The target was the cold shock-like protein CspA from a Rickettsiales endosymbiont of Stachyamoeba lipophora.

Target sequence: MLQGKIKWFNYNKGYGFVQPDNGDKDVFVHISALEKAGINVNDGDLVSYELSTQKGRTSAVNLKKLD

Starting antibody Fv, numbered sequentially along each chain: VH: QVQLQESGPGLVKPSETLSLTCTVSGGSSSDDIIEWGWIRQPPGKGLEWIGSIVHGRPPLYNPSLKSRVTISVDTSKNQFSLKMNSMTAADTAVYYCARILISLDSDGVYMPKEGFDYWGQGTLVTVSS VL: QSALTQPPSVSGAPGQRVAISCTGSSANIGAGNYVHWYQQLPRTAPKLLIYGNSKRPSGVPDRFSGSQSGTSASLVITGLQPEDEADYFCQSLDNSTRGYVFGTGTKVTVL

Computed backbone of the complex, before any changes:
Amino acid sequence: MLQGKIKWFNYNKGYGFVQPDNGDKDVFVHISALEKAGINVNDGDLVSYELSTQKGRTSAVNLKKLD
Amino acid sequence: QVQLQESGPGLVKPSETLSLTCTVSGGSSSDDIIEWGWIRQPPGKGLEWIGSIVHGRPPLYNPSLKSRVTISVDTSKNQFSLKMNSMTAADTAVYYCARILISLDSDGVYMPKEGFDYWGQGTLVTVSS
Amino acid sequence: QSALTQPPSVSGAPGQRVAISCTGSSANIGAGNYVHWYQQLPRTAPKLLIYGNSKRPSGVPDRFSGSQSGTSASLVITGLQPEDEADYFCQSLDNSTRGYVFGTGTKVTVL
Repeated sequence: MLQGKIKWFNYNKGYGFVQPDNGDKDVFVHISALEKAGINVNDGDLVSYELSTQKGRTSAVNLKKLD
Repeated sequence: QVQLQESGPGLVKPSETLSLTCTVSGGSSSDDIIEWGWIRQPPGKGLEWIGSIVHGRPPLYNPSLKSRVTISVDTSKNQFSLKMNSMTAADTAVYYCARILISLDSDGVYMPKEGFDYWGQGTLVTVSS
Repeated sequence: QSALTQPPSVSGAPGQRVAISCTGSSANIGAGNYVHWYQQLPRTAPKLLIYGNSKRPSGVPDRFSGSQSGTSASLVITGLQPEDEADYFCQSLDNSTRGYVFGTGTKVTVL
């Protein structure tokens, strides 16, 4: 489980980015990952997540909001 | 290579509705996320973002124009459109359609370009009685 | 802030270096949002010149470079050439509006 914060998420665009706690590059989040997790997020929310790489493209999945 | 072409009337009467269409030819890979936008430039002046849309998502609009603007997509024709109500002389401008692309960098990380990488040639719309 | 601030004009002789500033706010450039630059030759559409603060698209000469610090960004043209005479605009995402903001534009004149 990785941890970071929602850098921004735009529901009109259907995507956003997580800023990892470890200082790695920002990680793309598609709205479908939020839908599957059953959560809504605001900019700055703390989250746990996993990385999924499909065809060399990395995104955040299995997101959970943290306190 | 992506190509964009604006079409629509060059003259609109005051208080009438502007209707423009952007036809898209060529394409990026299906793995890219694409946003289609409208920008205008009054003669001799700067650029103003009007609004944009990711297919299947609600449009985004410049708050100063939001009450007058509608953006829509017709995927069967590879087109997206702009309607702007209640036109005035202040709306006289060159209107551009353009693409915003998110693509991978060399390390396989999505980078939001959030910039306009392809532009149409522009179409002058004059608002005059 | 409804626009990013740029100087109205800069000039230089062929071969010289010119710099164009782009000043934003904590809601856009200062929020860590990327800055992009466009070149607009007379009577043409803008063309993407620099993206992601400092990256050049294919076909853009390396005499064009970009940087960002704090709430500001800069475009530098070294080895200035007559064909560089154009208008230059910066652009970023503005978090307060969730929309795109352009700079006021800078005319580069080659003497």

Every structure and effect described here was predicted by computer, and none was measured in a laboratory.

## Heavy Tyr110

Changing heavy tyrosine 110 to valine was expected to hurt. This CDR-H3 ring had rested against target Phe28 and Arg57, and the mutant had no reliable placement. Valine was probably too short to cover that surface.

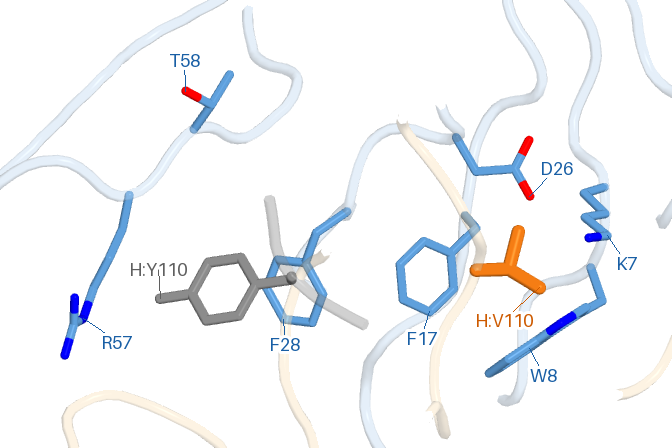
Heavy Tyr110 (gray) to valine (orange), overlaid on the earlier pose, with target Phe17, Phe28 and Arg57 (blue). Throughout, dashed lines are the polar contacts of just the one model drawn; the description keeps to bonds found in a majority of the models.

## Heavy Pro58 and light Tyr100

Heavy proline 58 to phenylalanine, with light tyrosine 100 to histidine, was predicted to hurt. The proline had touched target Asn12, and the tyrosine had hydrogen-bonded to target Lys13. No dependable complex emerged, and either change could have been responsible.

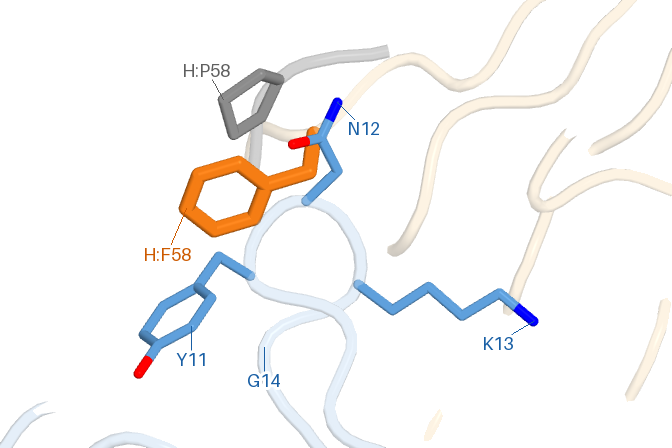
Heavy Pro58 to phenylalanine, overlaid on the earlier pose, near target Asn12 and Lys13.

## Light Tyr100

On its own, light tyrosine 100 to leucine was expected to hurt, leaving the docking uncertain. Leucine cannot replace the hydrogen bond to target Lys13, which suggested that this CDR-L3 contact mattered.

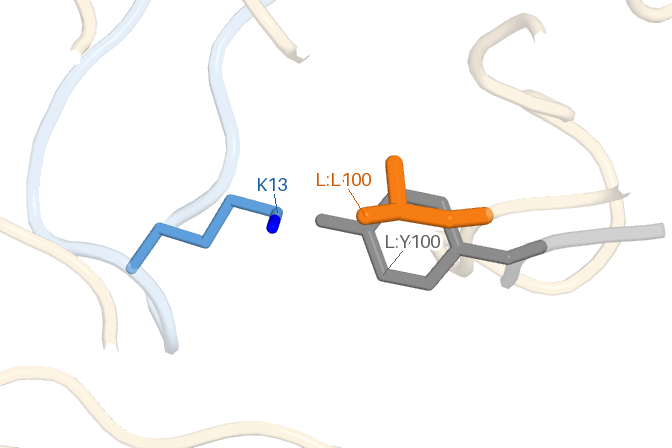
Light Tyr100 to leucine, beside target Lys13.

## Heavy Arg57, Gly108 and Tyr110

Three heavy changes, arginine 57 to glutamine, glycine 108 to proline and tyrosine 110 to leucine, made little predicted difference and were not kept. The antibody docked differently. Heavy Arg57 had lain along target Tyr11 to Gly14, whereas the glutamine met target Arg57 and the Thr58 backbone. The proline reached target His30, and the leucine retained tyrosine's partners, target Phe28 and Arg57.

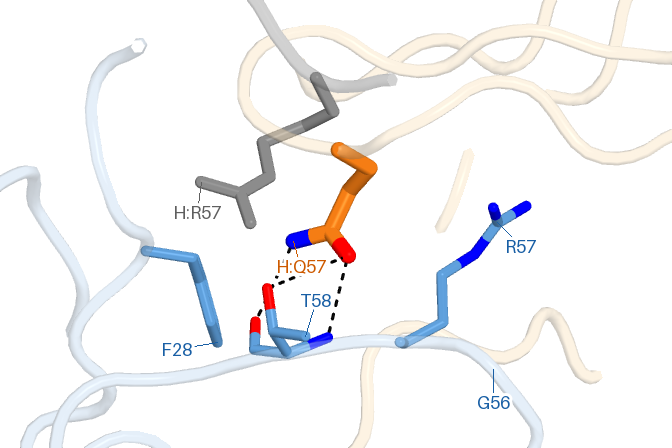
Heavy Arg57 to glutamine, with the old binder overlaid on the new pose, near target Arg57 and Thr58.

## Heavy Pro58 and Leu60

Changing heavy proline 58 to leucine and leucine 60 to isoleucine was expected to help, and this mutant became the best design so far. Both CDR-H2 positions kept their packing, 58 against target Asn12 and 60 against Asn12 and Lys13. Leucine, which has the backbone NH that proline lacks, added a backbone-to-backbone hydrogen bond with Asn12. That plausibly explained the gain, although neither change was tested alone.

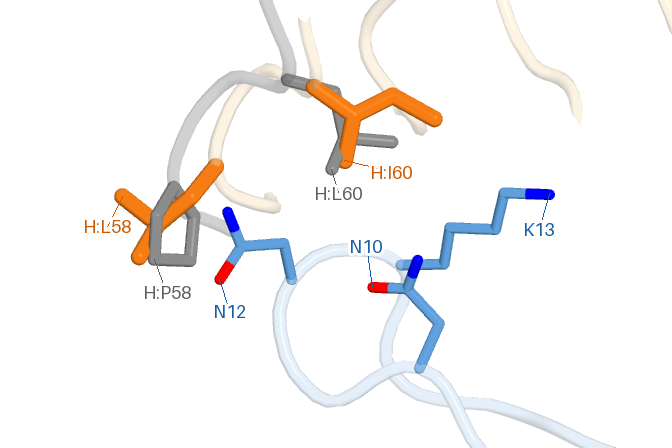
Heavy Pro58 to leucine and Leu60 to isoleucine, near target Asn10, Asn12 and Lys13.

## Heavy Asp31

Heavy aspartate 31 to glycine was expected neither to help nor to hurt, and was set aside. The CDR-H1 aspartate had leaned on target Arg57, which glycine only grazed, so that contact seemed dispensable.

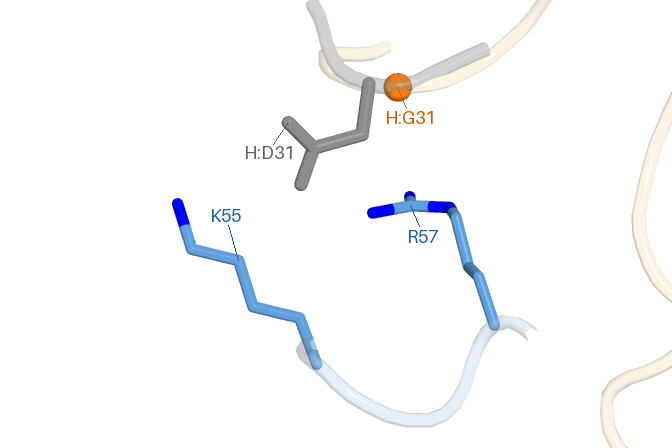
Heavy Asp31 to glycine, near target Lys55 and Arg57.

## Heavy Asp31 and Glu35

Heavy aspartate 31 to tyrosine, paired with heavy glutamate 35 to aspartate, was expected to hurt badly. No convincing arrangement remained. The shorter acid may have fallen short of target Lys13, the glutamate's salt-bridge partner, though the new ring near target Arg57 could also have contributed.

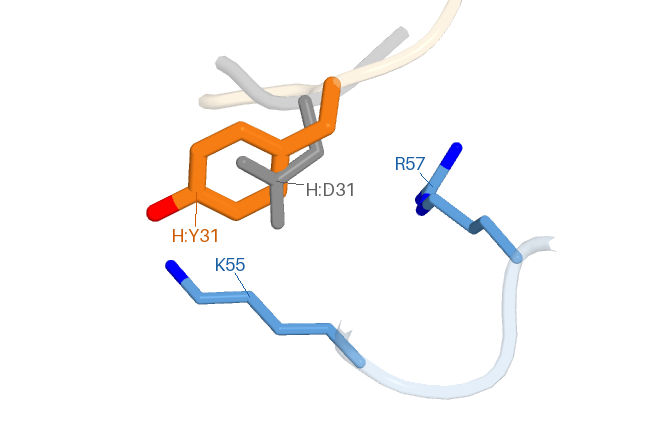
Heavy Asp31 to tyrosine, overlaid on the earlier pose, near target Lys55 and Arg57.

## Heavy Ile102, light Gly32 and Tyr34

Together, heavy isoleucine 102 to leucine, light glycine 32 to tryptophan and light tyrosine 34 to arginine were predicted to hurt. The isoleucine had packed against target Tyr15 and Phe28, the glycine backbone had hydrogen-bonded to target Lys7, and the tyrosine had no lasting contact. Altered shape or added bulk might explain the mutant's uncertain placement.

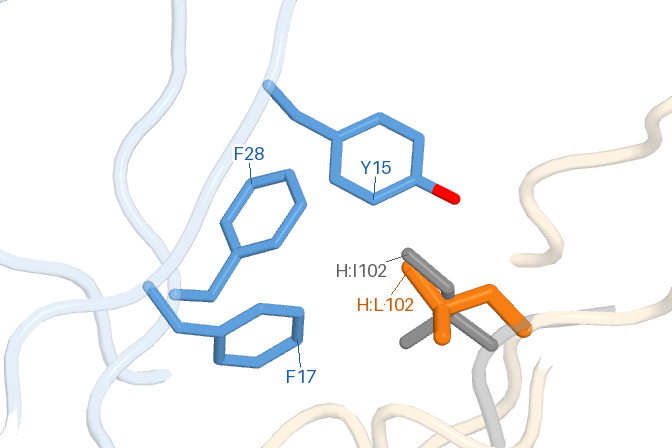
Heavy Ile102 to leucine, beside target Tyr15, Phe17 and Phe28.

## Heavy Val54, Arg57 and Pro112

Changing heavy valine 54 to glutamine, arginine 57 to serine and proline 112 to valine was expected to hurt severely. The valine had touched target Lys13, the proline target Phe17, and the arginine had hydrogen-bonded to the backbone of target Tyr11 and Asn12. Serine probably could not reach so far, but with no reliable complex the cause stayed open.

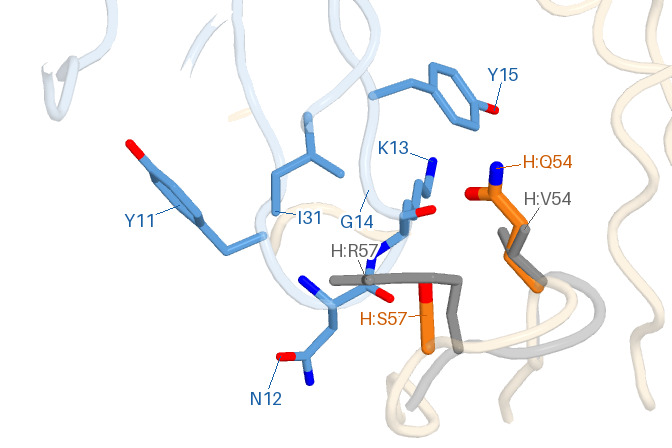
Heavy Val54 to glutamine and Arg57 to serine, overlaid on the earlier pose, near target Tyr11 to Tyr15.

## Heavy Val109

Heavy valine 109 to histidine was expected to help and was carried forward. Valine had made no consistent contact in the best design so far, whereas the larger, polar ring lay against target Lys25 and Thr58. This apparently outweighed the loss of the contacts that heavy Asp32 and Tyr110 had made with target Arg57.

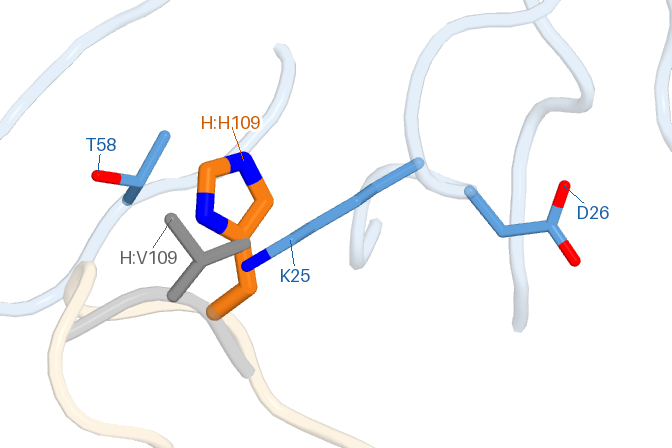
Heavy Val109 to histidine, near target Lys25, Asp26 and Thr58.

## Heavy Glu35 and light Asn33

Heavy glutamate 35 to glutamine, with light asparagine 33 to glutamine, was expected to hurt greatly, and the docking became unreliable. The asparagine had only brushed target Lys7 and Trp8, so removing the charge paired with target Lys13 was the likelier, though unproven, cause.

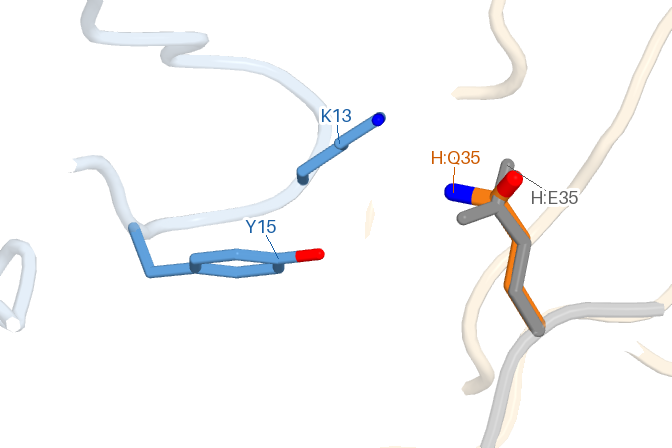
Heavy Glu35 to glutamine, overlaid on the earlier pose, near target Lys13 and Tyr15.

## Heavy Asp31 and Lys113

Heavy aspartate 31 to glycine and lysine 113 to proline left the prediction essentially level and were not adopted. A salt bridge to target Arg57 disappeared. Perhaps in compensation, proline touched target Trp8 where lysine had no lasting contact, and heavy Tyr110 regained its packing on target Arg57.

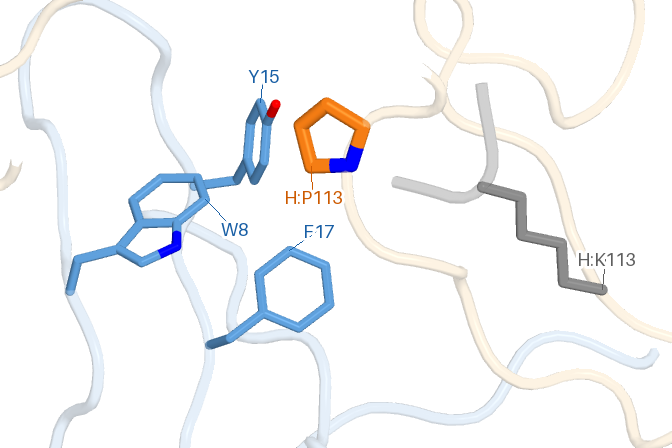
Heavy Lys113 to proline, with the old binder overlaid on the new pose, near target Trp8, Tyr15 and Phe17.

## Heavy Leu58, light Leu93 and Asn95

Heavy leucine 58 to tyrosine, light leucine 93 to isoleucine and light asparagine 95 to serine were together expected to hurt badly. The leucines had contacted target Asn12 and Trp8 respectively, while the asparagine was marginal. No trustworthy complex formed. Both mutants with a ring at heavy 58 thus fared poorly, though each carried other changes.

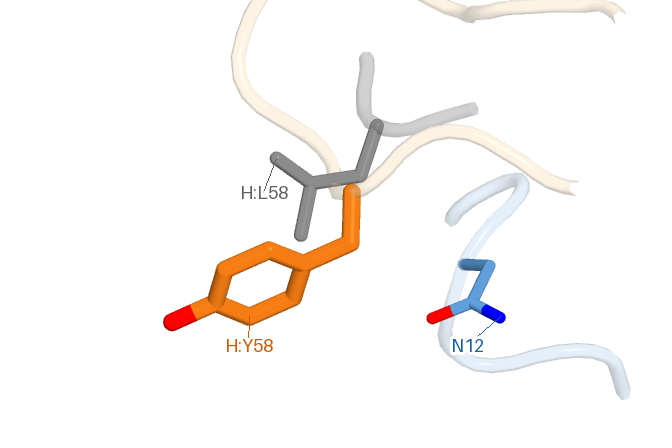
Heavy Leu58 to tyrosine, beside target Asn12.

## Heavy Asp31 and Gly115, light Lys55

Heavy aspartate 31 to tryptophan, heavy glycine 115 to tyrosine and light lysine 55 to asparagine were expected to help, and all three were kept. None of the new residues contacted the target steadily, so the benefit was probably indirect.

Heavy Asp32 replaced Asp31 in the salt bridge to target Arg57, heavy Ile102 gained target Phe17, and the heavy Gly108 backbone switched its hydrogen bond from target Thr58 to Arg57. Heavy His109 left target Lys25, and heavy Glu35 lost its salt bridge to target Lys13, which was evidently not essential here.

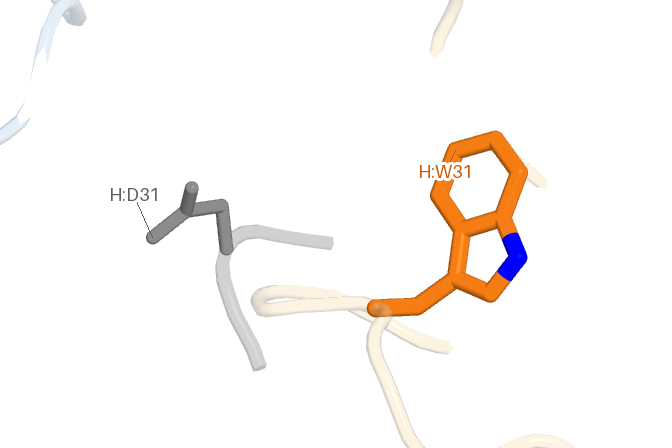
Heavy Asp31 to tryptophan, with the old binder overlaid on the new pose and no target residue close enough to draw.

## Heavy Arg57 and Ile102

Changing both heavy arginine 57 and isoleucine 102 to glutamine was predicted to hurt severely, leaving no credible docking. The arginine had held the backbone of target Tyr11 and Asn12, and the isoleucine had rested on target Tyr15 and Phe17. Glutamine was perhaps too short for the first role or too polar for the second.

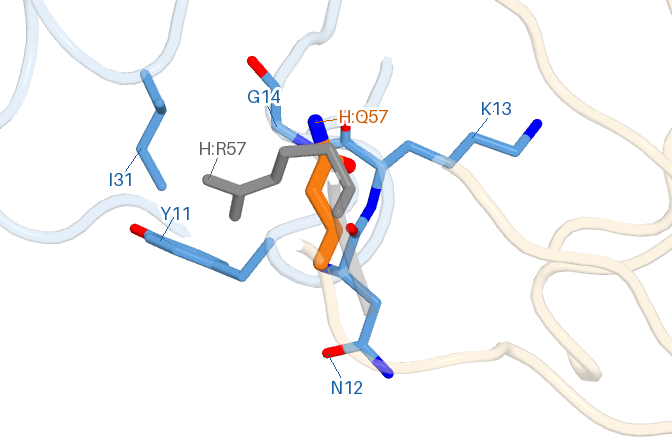
Heavy Arg57 to glutamine, overlaid on the earlier pose, near target Tyr11 to Gly14 and Ile31.

## Heavy Glu114 and light Leu93

Heavy glutamate 114 to serine, with light leucine 93 to tyrosine, was expected to hurt greatly. Both original residues had packed against target Trp8, and the glutamate had also formed a salt bridge with target Lys13 and a hydrogen bond with Tyr15. The mutant had no reliable placement, possibly because serine lacked the charge and reach or because tyrosine crowded Trp8.

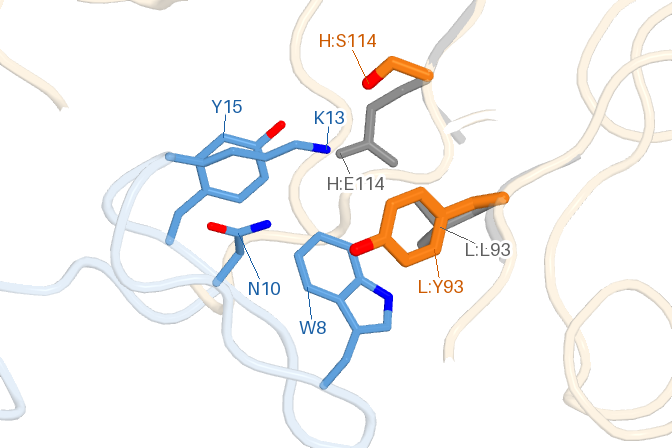
Heavy Glu114 to serine and light Leu93 to tyrosine, overlaid on the earlier pose, near target Trp8, Lys13 and Tyr15.

## Heavy Leu58, His109 and Met111

Heavy leucine 58 back to proline, with heavy histidine 109 and methionine 111 both to isoleucine, was expected to hurt badly. Proline still touched target Asn12 but lost the backbone hydrogen bond. The isoleucines barely reached the target, giving up histidine's packing on target Arg57, its hydrogen bond to Thr58 and methionine's contact with Lys25. Heavy Gly108 and Pro112 also lost contacts, suggesting a wider loosening of CDR-H3.

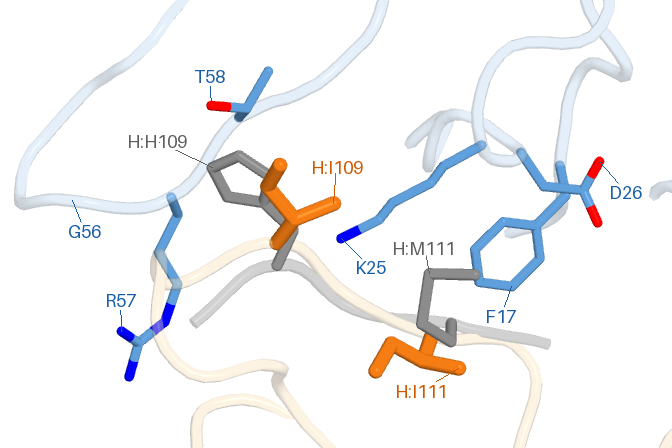
Heavy His109 and Met111 to isoleucine, near target Lys25, Arg57 and Thr58.

## What the predictions favored

The best design overall carried heavy Trp31, Leu58, Ile60, His109 and Tyr115 and light Asn55. It had a confidently modelled interface and was predicted to be far better than the start.

Final sequence: VH: QVQLQESGPGLVKPSETLSLTCTVSGGSSSWDIIEWGWIRQPPGKGLEWIGSIVHGRLPIYNPSLKSRVTISVDTSKNQFSLKMNSMTAADTAVYYCARILISLDSDGHYMPKEYFDYWGQGTLVTVSS VL: QSALTQPPSVSGAPGQRVAISCTGSSANIGAGNYVHWYQQLPRTAPKLLIYGNSNRPSGVPDRFSGSQSGTSASLVITGLQPEDEADYFCQSLDNSTRGYVFGTGTKVTVL

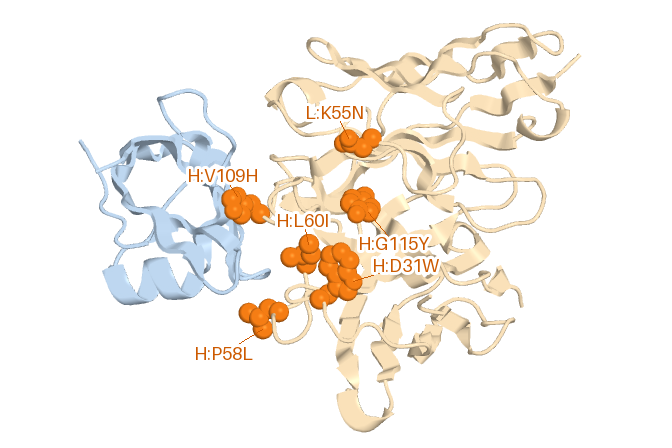
The final complex, with the target pale blue, the binder pale orange and side chains that differ from the start as orange spheres.

The predictions favored covering the target's aromatic face, Trp8, Tyr15, Phe17 and Phe28, with nonpolar or aromatic side chains: heavy Ile33, Ile102, Tyr110 and Pro112, and light Leu93. The target's Tyr11 to Gly14 stretch suited a long hydrogen-bond donor at heavy 57, a free backbone NH at 58 and aliphatic packing at 54 and 60. Target Lys13 was met by an acid at heavy 114 and a hydroxyl at light 100, and target Thr58 by a polar ring at heavy 109. Heavy Asp32, heavy Asp105 and light Arg98 supplied opposite charges for target Arg57, Lys25 and Asp43, though they were never varied.

The clearest changes to avoid, each tested alone, were valine at heavy 110 and leucine at light 100. Evidence from combined changes also argued against rings or proline at heavy 58, replacing heavy Glu35 or Glu114, and polar residues at heavy 102.